# Fitting a minibinder to a charged helix on a monooxygenase

How do you grip a helix whose small nonpolar patches lie among charges of both signs? A binder has to cover the greasy parts while leaving each charged group either a partner or access to water. That is the problem posed by this site on an antibiotic biosynthesis monooxygenase from Actinomycetes.

The target sequence: MTESLPSTAVVRVAQGTFDPTRYAELAELTTRQAEYLAPAIKQLPGFIDWYAAVSPEGSIINVSVWESAEHSDQMSRLKEMVVTARGEMAEAGVTFTPIVNYPLNWNLSR

The starting minibinder, 75 residues long: SIEREIRMALLVLITEISKEALDFLREAKKKYPKKVRKAIAKAIAELREAKRKSKSKEKREHIEEVIRELAEVAR

A model of the two together, with the target as the first chain:
Amino acid sequence: MTESLPSTAVVRVAQGTFDPTRYAELAELTTRQAEYLAPAIKQLPGFIDWYAAVSPEGSIINVSVWESAEHSDQMSRLKEMVVTARGEMAEAGVTFTPIVNYPLNWNLSR
Amino acid sequence: SIEREIRMALLVLITEISKEALDFLREAKKKYPKKVRKAIAKAIAELREAKRKSKSKEKREHIEEVIRELAEVAR
């Protein structure tokens, strides 16, 4: 049985920039961070999907999908993300813009 | 460790005024007051030095605000 996403679903976006010459360092860092972030995020109520990507052009993006804005806001209280991971990214020279939550309009999966 | 987590919170604050990083430090101070106060004192000293060296008015103003917020946490 295929379950559709709830009408309240949101997409949470964190976007940052860094010096492109540090691309390999940031790609490795986000991969290492998955070891502690994945278990912490996956168990949160209302979690749907997570995507982390680093561009050679000096951009990093974390995109996640949640059942509601209230579920997405749990990330603001997850110290593994907002303190530990964010601090490691700051140490590596990443500057993030403010978090944005988008009400989901539509999606397509394989 | 708690020491690394305190350092990470302080690093976040160097780049932005983060309510979440400040709240973490407030909660950590309840459990580890000496460690948090010592780390904050060191961070404030480093921030004052960075402020003296900065040519950017925007960066100096950010540093001043971070120092004020950290001093409040350390009380």

All structures and binding effects described here come from computation, with nothing measured in the lab.

The target's helix presents positive K79 and R86, negative E88 and E91, and nonpolar V82, V83 and A90. A loop from G93 to F96 follows. The binder's first helix lies along this surface, forming salt bridges from R4 to E88, E5 to K79, R7 to E91 and E16 to R86, with M8, L11 and V12 in between. Its second helix contributes E20 and F24.

A script chooses the mutations, which are always in the binder. Each design is built on, and compared with, the best so far: the working design.

## The target's loop and the middle of the helix

The first design combines T15K, F24Y and E46D, and predicted affinity increases. The binder's T15 only grazed the target's A90, whereas the longer lysine lies against A90 and G93 and hydrogen-bonds to T95. Y24 covers the target's K79 and V83 just as phenylalanine did, and position 46 stays clear of the interface. Reaching the loop is a plausible source of the gain, though the mutations are not tested separately. All three enter the working design.

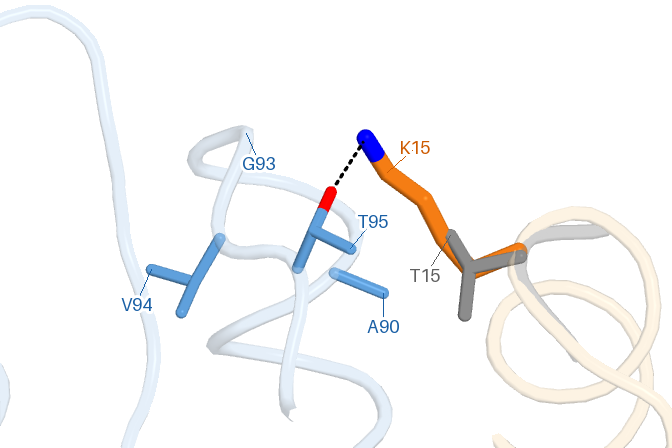
T15K beside the target's A90, G93, V94 and T95, with the old side chain gray, the new one orange and target residues blue. Throughout, dashed lines are the polar contacts of just the one model drawn; a bond that most other predictions lack is treated as absent in the text.

With L11R, V12L and E20M, the design is far less likely to bind, by the model. The binder's L11 had rested on the target's E91, V12 on R86, and E20 on S76 and V82. The variant cannot be placed reliably, so its contacts are unknown. Larger side chains at 11 and 12 may crowd the facing helix.

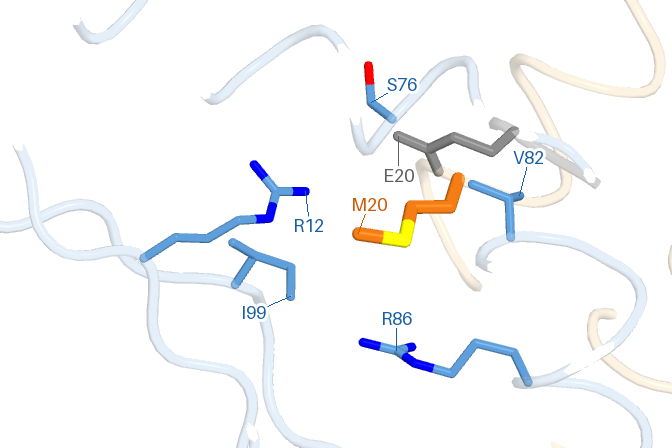
E20M with the target's S76, V82 and R86.

Next come M8L, L13V and I17N, and the modelled interface improves. The binder's M8 spanned the target's V83, T84, G87 and E88; leucine keeps T84 and G87 and meets E91. Glycine has no side chain, so G87 plausibly leaves a hollow that suits a branched nonpolar group.

Positions 13 and 17 make no lasting target contact. Elsewhere, the binder's A9 settles against V83, L11 gains A90, and K15 trades its hydrogen bond with T95 for one with the V94 backbone. This suggests a subtle reseating, which no single mutation can claim. All three are carried into the working design.

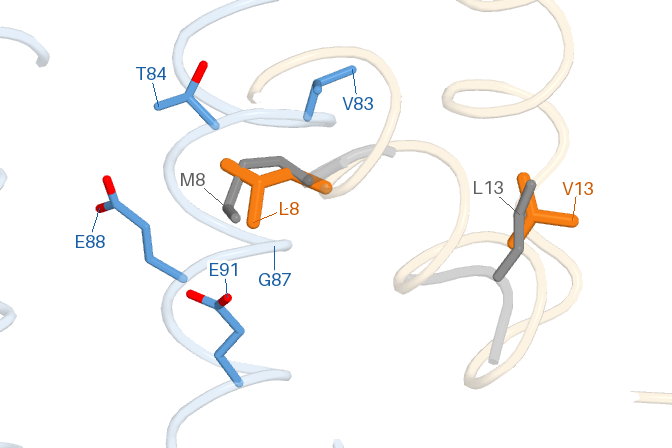
M8L and L13V with the target's V83, T84, G87, E88 and E91.

## Around K79 and R86

L11F, E16Q and E20Q together make the modelled interaction weaker. The binder's F11 and Q20 keep their predecessors' neighbors, but neutral Q16 gives up the salt bridge to the target's R86 and merely brushes the area. K15 also loses its hold on A90 and the loop. Either loss could matter, and the working design is unchanged.

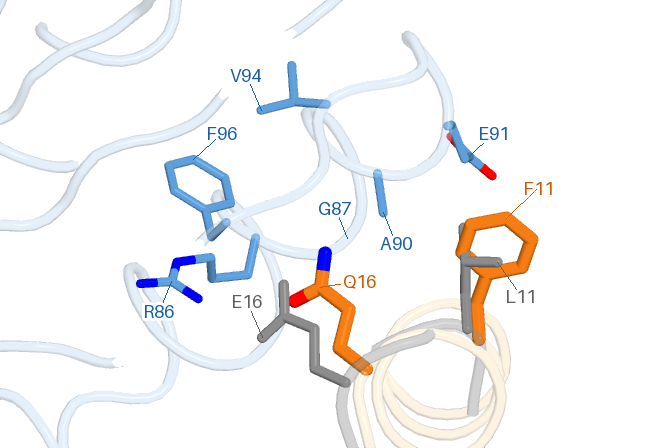
L11F and E16Q near the target's R86, A90, E91, V94 and F96.

Predicted affinity decreases sharply with E5K, E16R and E20Y. No trustworthy complex emerges, but the old contacts suggest a reason. The binder's E5 and E16 paired with the target's K79 and R86, and both are now positive, presumably turning attraction into repulsion. Any effect of the bulky tyrosine is hidden.

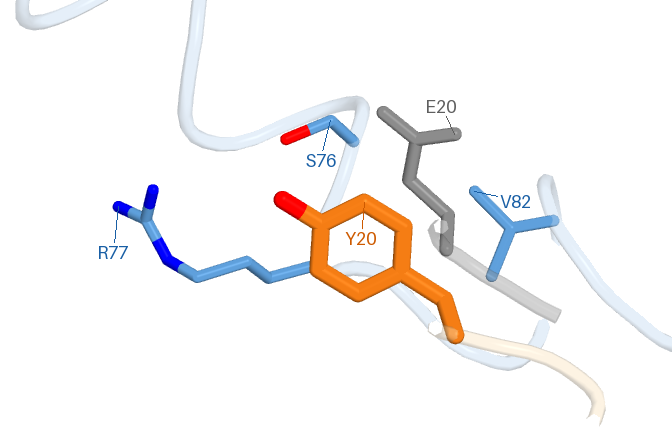
E20Y beside the target's S76, R77 and V82.

For E5R, R7F and A9R, the modelled interface deteriorates badly, with no dependable binding arrangement. The binder gives up the charges that paired with the target's K79 and E91. It also puts a long, charged arginine where little A9 met V83, probably a poor fit in both size and polarity.

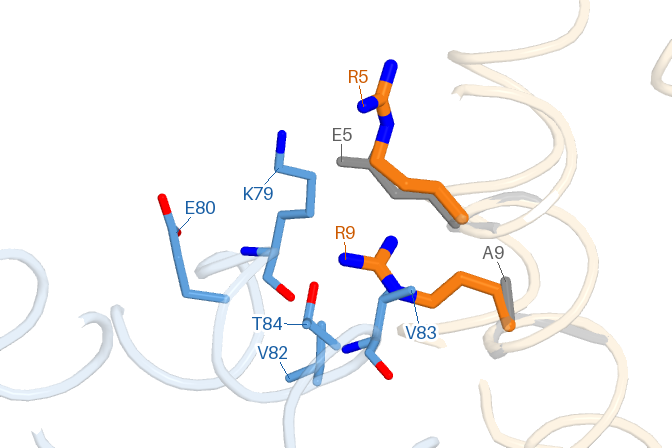
E5R and A9R, laid onto the working design's pose, near the target's K79, E80 and V83.

A design carrying E5R, L11H and V12M is much less likely to bind, by the model. Its position on the target is unresolved. Charge reversal opposite the target's K79 is again a suspect, but polar histidine may also suit A90 less than leucine did, and methionine needs more room than valine beside R86.

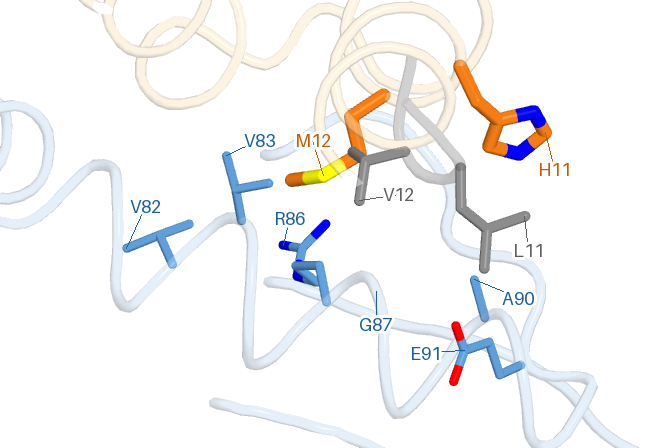
V12M and L11H facing the target's V83, R86, G87, A90 and E91.

L8M, K15N and E16S decrease predicted affinity. The binder's M8 touches the target's V83 in place of T84, and R4 loses its close fit against E88. N15 hydrogen-bonds to the backbone of A90 and V94, while S16 bonds to that of F96. These new bonds apparently do not make up for the losses, which include the salt bridge to R86. The working design keeps L8, K15 and E16.

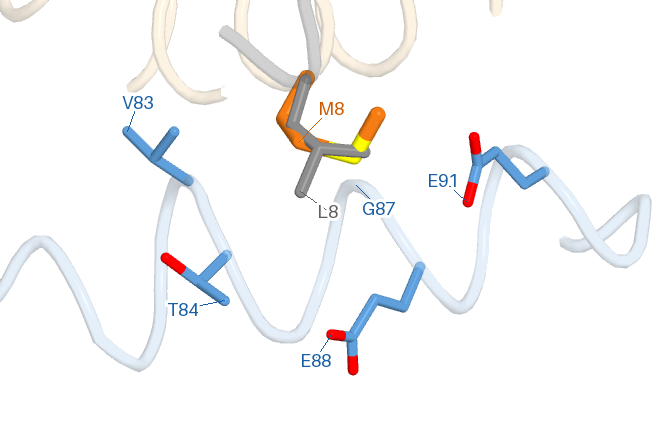
L8M over the target's V83, T84, G87, E88 and E91.

## The face around G87 and A90

The conservative set E5D, L11M and Y24F gives a weaker modelled interaction. The binder's D5 still pairs with the target's K79, but the shorter side chain no longer lies along it. M11 and F24 keep the same neighbors. K15 regains a hydrogen bond to T95, while L8 slips off E91 and E16 fits less closely against R86. Preserving charge may not be enough when packing loosens.

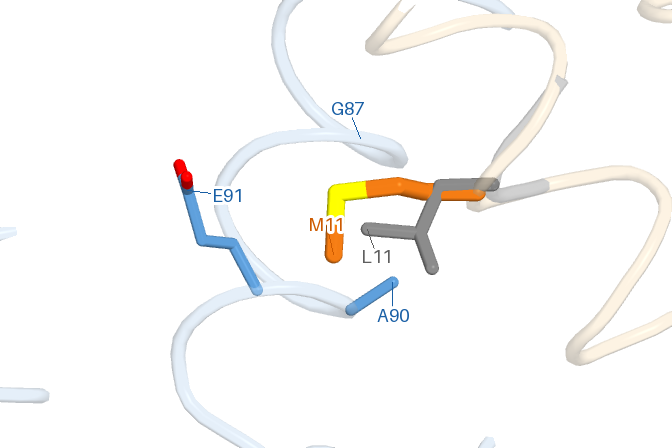
L11M facing the target's G87, A90 and E91.

After R4K, L11F and E20D, predicted affinity decreases. The binder's K4 retains the salt bridge to the target's E88 but lacks arginine's additional side-by-side contact. F11 still meets A90 and E91, and D20 still meets S76 and V82. Such small differences do not clearly explain the decline.

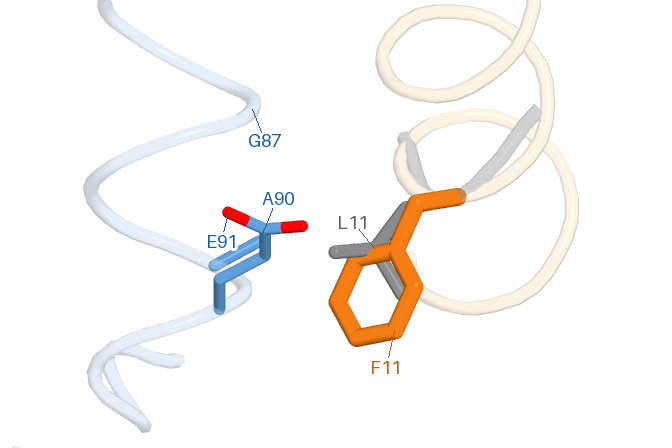
L11F against the target's G87, A90 and E91.

With E5M, E16R and Y24F, the modelled interaction gets much weaker. The binder's M5 lies against the target's K79 and V83 but cannot form a salt bridge, and R16 leaves R86 for P98. F24 keeps its contacts, while L11 and K15 lose A90 and R4 loosens against E88. Removing both acidic partners seems to unsettle the helix well beyond the mutated sites.

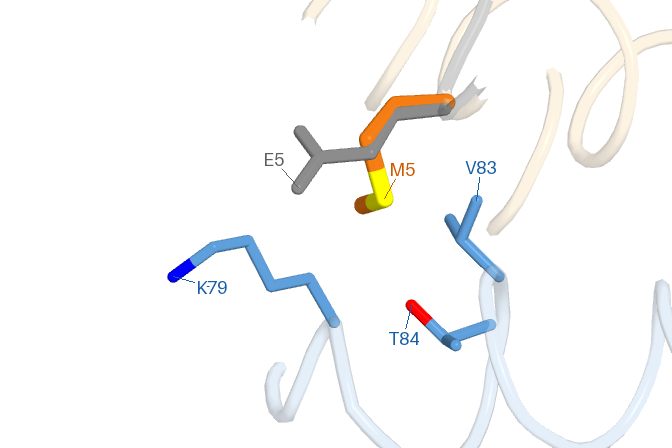
E5M beside the target's K79, V83 and T84.

L11H, E16W and Y24S produce a large decrease in predicted affinity. The binder's W16 spreads over the target's R86, A90 and F96 without answering the arginine's charge. H11 loses A90, and small S24 scarcely reaches K79 and V83. L8 and V12 pick up contacts, but the E5 salt bridge disappears, A9 leaves V83 and K15 leaves A90. The added bulk appears to be a poor trade.

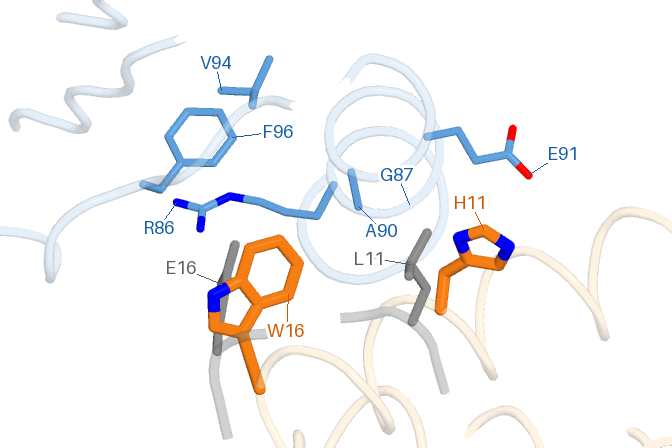
E16W and L11H near the target's R86, A90, E91 and F96.

## Along the length of the binding helix

The combination of E5R, R7N and A9L makes binding far less likely, by the model, and yields no credible placement. Arginine again faces the target's K79, and neutral asparagine cannot replace the salt bridge to E91. Leucine is nonpolar like the binder's A9, but may be too large for the space at V83.

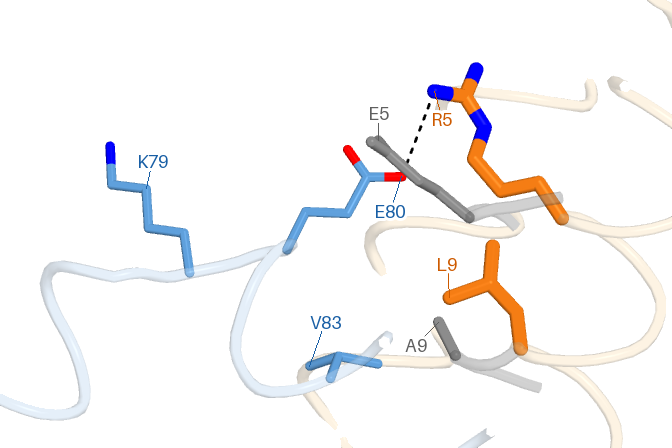
E5R and A9L near the target's K79, E80 and V83.

L11V, K15Q and E20Q leave predicted affinity about the same. The binder's V11 keeps the target's E91 but loses A90, and L8 gains E88. Q15 preserves the hydrogen bond to the V94 backbone, and Q20 still rests on S76 and V82. Charge therefore looks dispensable at 15 and 20, at least in this combination. With no clear gain, the working design stays.

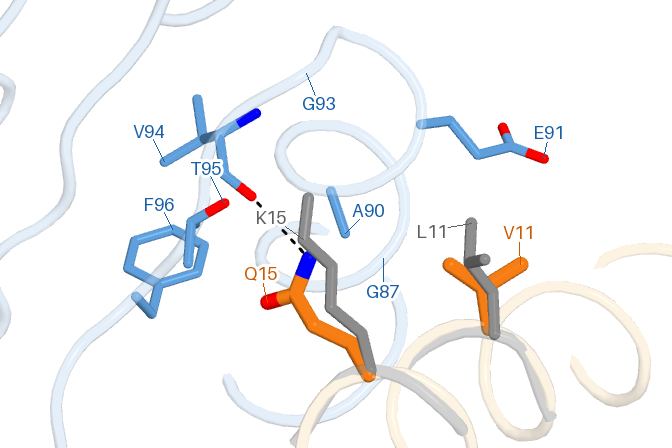
K15Q and L11V with the target's A90, E91, V94 and T95.

With L8V, L11S and Y24V, the modelled interface deteriorates severely, and the binder has no reliable position. Each mutation shrinks a side chain that covered part of the target: L8 over G87, L11 over A90 and Y24 over V83. Together they probably remove too much nonpolar contact.

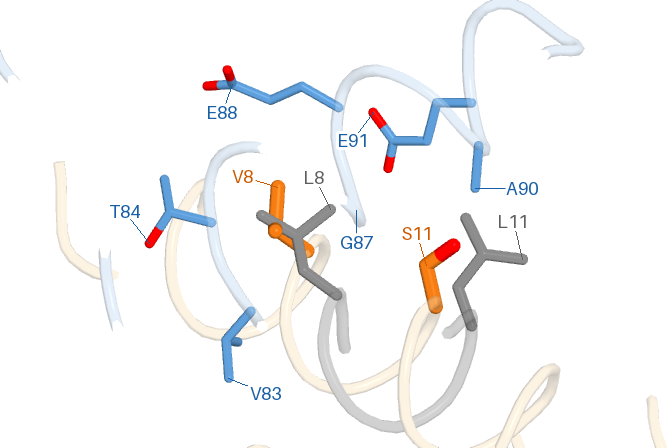
L8V and L11S opposite the target's T84, G87, A90 and E91.

The modelled interaction gets far weaker with E5W, A9V and K15L. The binder's W5 covers the target's K79 and V83 at the expense of the salt bridge, and V9 still meets V83. L15 has no side-chain donor for the V94 backbone and only skims A90. Y24 gains a hydrogen bond to the R77 backbone, but L8, E16 and E20 each lose contact area. Greasier side chains seem poor substitutes for these polar pairings.

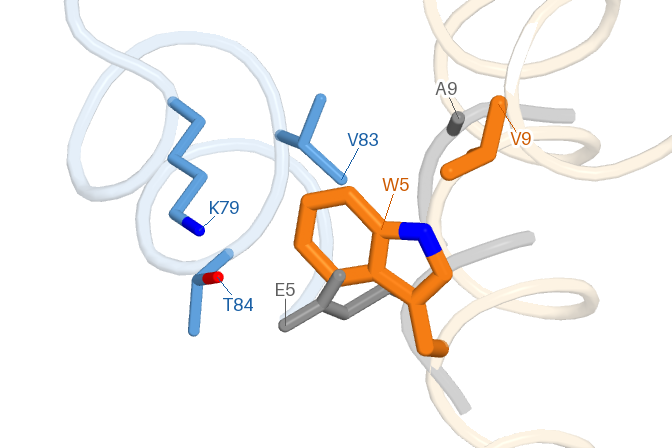
E5W and A9V beside the target's K79, V83 and T84.

E5P, K15M and E20N make the design less likely to bind, by the model. The binder's P5 abandons the target's K79 and only grazes V83, and proline may also strain the helix. M15 has lysine's reach without its hydrogen-bonding tip, and loses the loop. N20 keeps S76 and V82, which makes the other mutations the likelier causes.

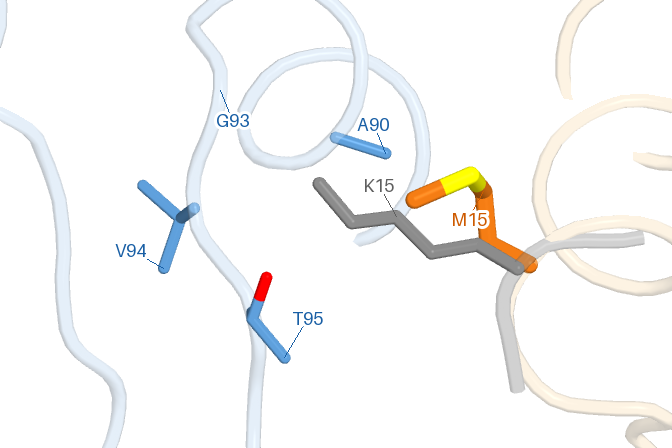
K15M near the target's A90, G93, V94 and T95.

Predicted affinity decreases steeply with R4M, R7Y and E20R, and the complex is too uncertain to read. The binder no longer has the arginines that paired with the target's E88 and E91, a plausible cause. The long, positive R20 might also fit poorly beside S76 and V82.

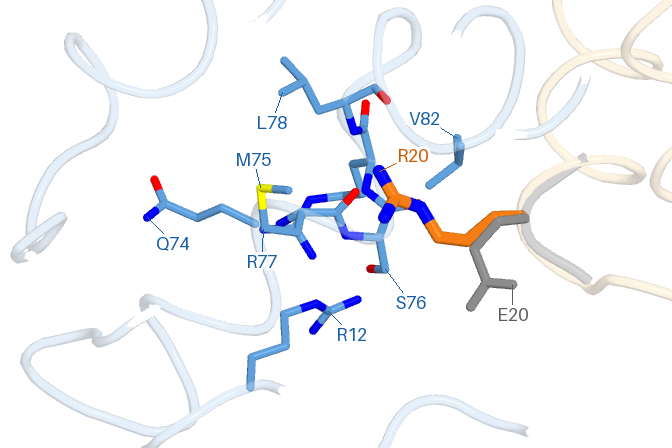
E20R, laid onto the working design's pose, near the target's S76, R77 and V82.

## What this surface wants

The best design overall carries M8L, L13V, T15K, I17N, F24Y and E46D. Its predicted interface is confident, and it is far more likely to bind than the starting design, by the model.

Its sequence: SIEREIRLALLVVIKENSKEALDYLREAKKKYPKKVRKAIAKAIADLREAKRKSKSKEKREHIEEVIRELAEVAR

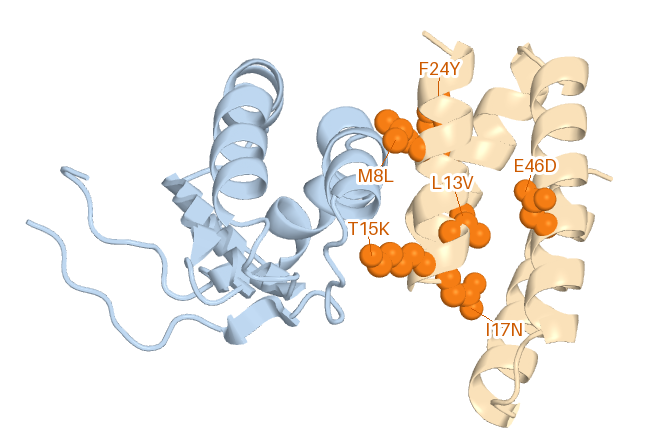
The whole final complex, with the target pale blue, the binder pale orange and side chains that differ from the start as orange spheres.

Because the mutations came in groups, the preferences at individual positions are inferences. The predictions favor matched charges: binder arginines at 4 and 7 for the target's E88 and E91, and glutamates at 5 and 16 for K79 and R86. Every design that altered one of these fared worse, and every design that made 5 or 16 positive fared far worse.

Between the charges, the predictions favor moderate nonpolar side chains: leucine at 8 over the target's G87, leucine or perhaps valine at 11 near A90 and E91, and small A9 and V12 against V83 and R86. Binder position 15 suits a long hydrogen-bond donor, lysine or glutamine, that reaches the V94 backbone. On the second helix, they favor glutamate or glutamine at 20 and an aromatic ring, here tyrosine, at 24 over K79 and V83.

The changes to avoid, by these predictions, are trading salt bridges for hydrophobic bulk, enlarging 9 or 12, making 15 nonpolar, and shrinking 8, 11 and 24 together.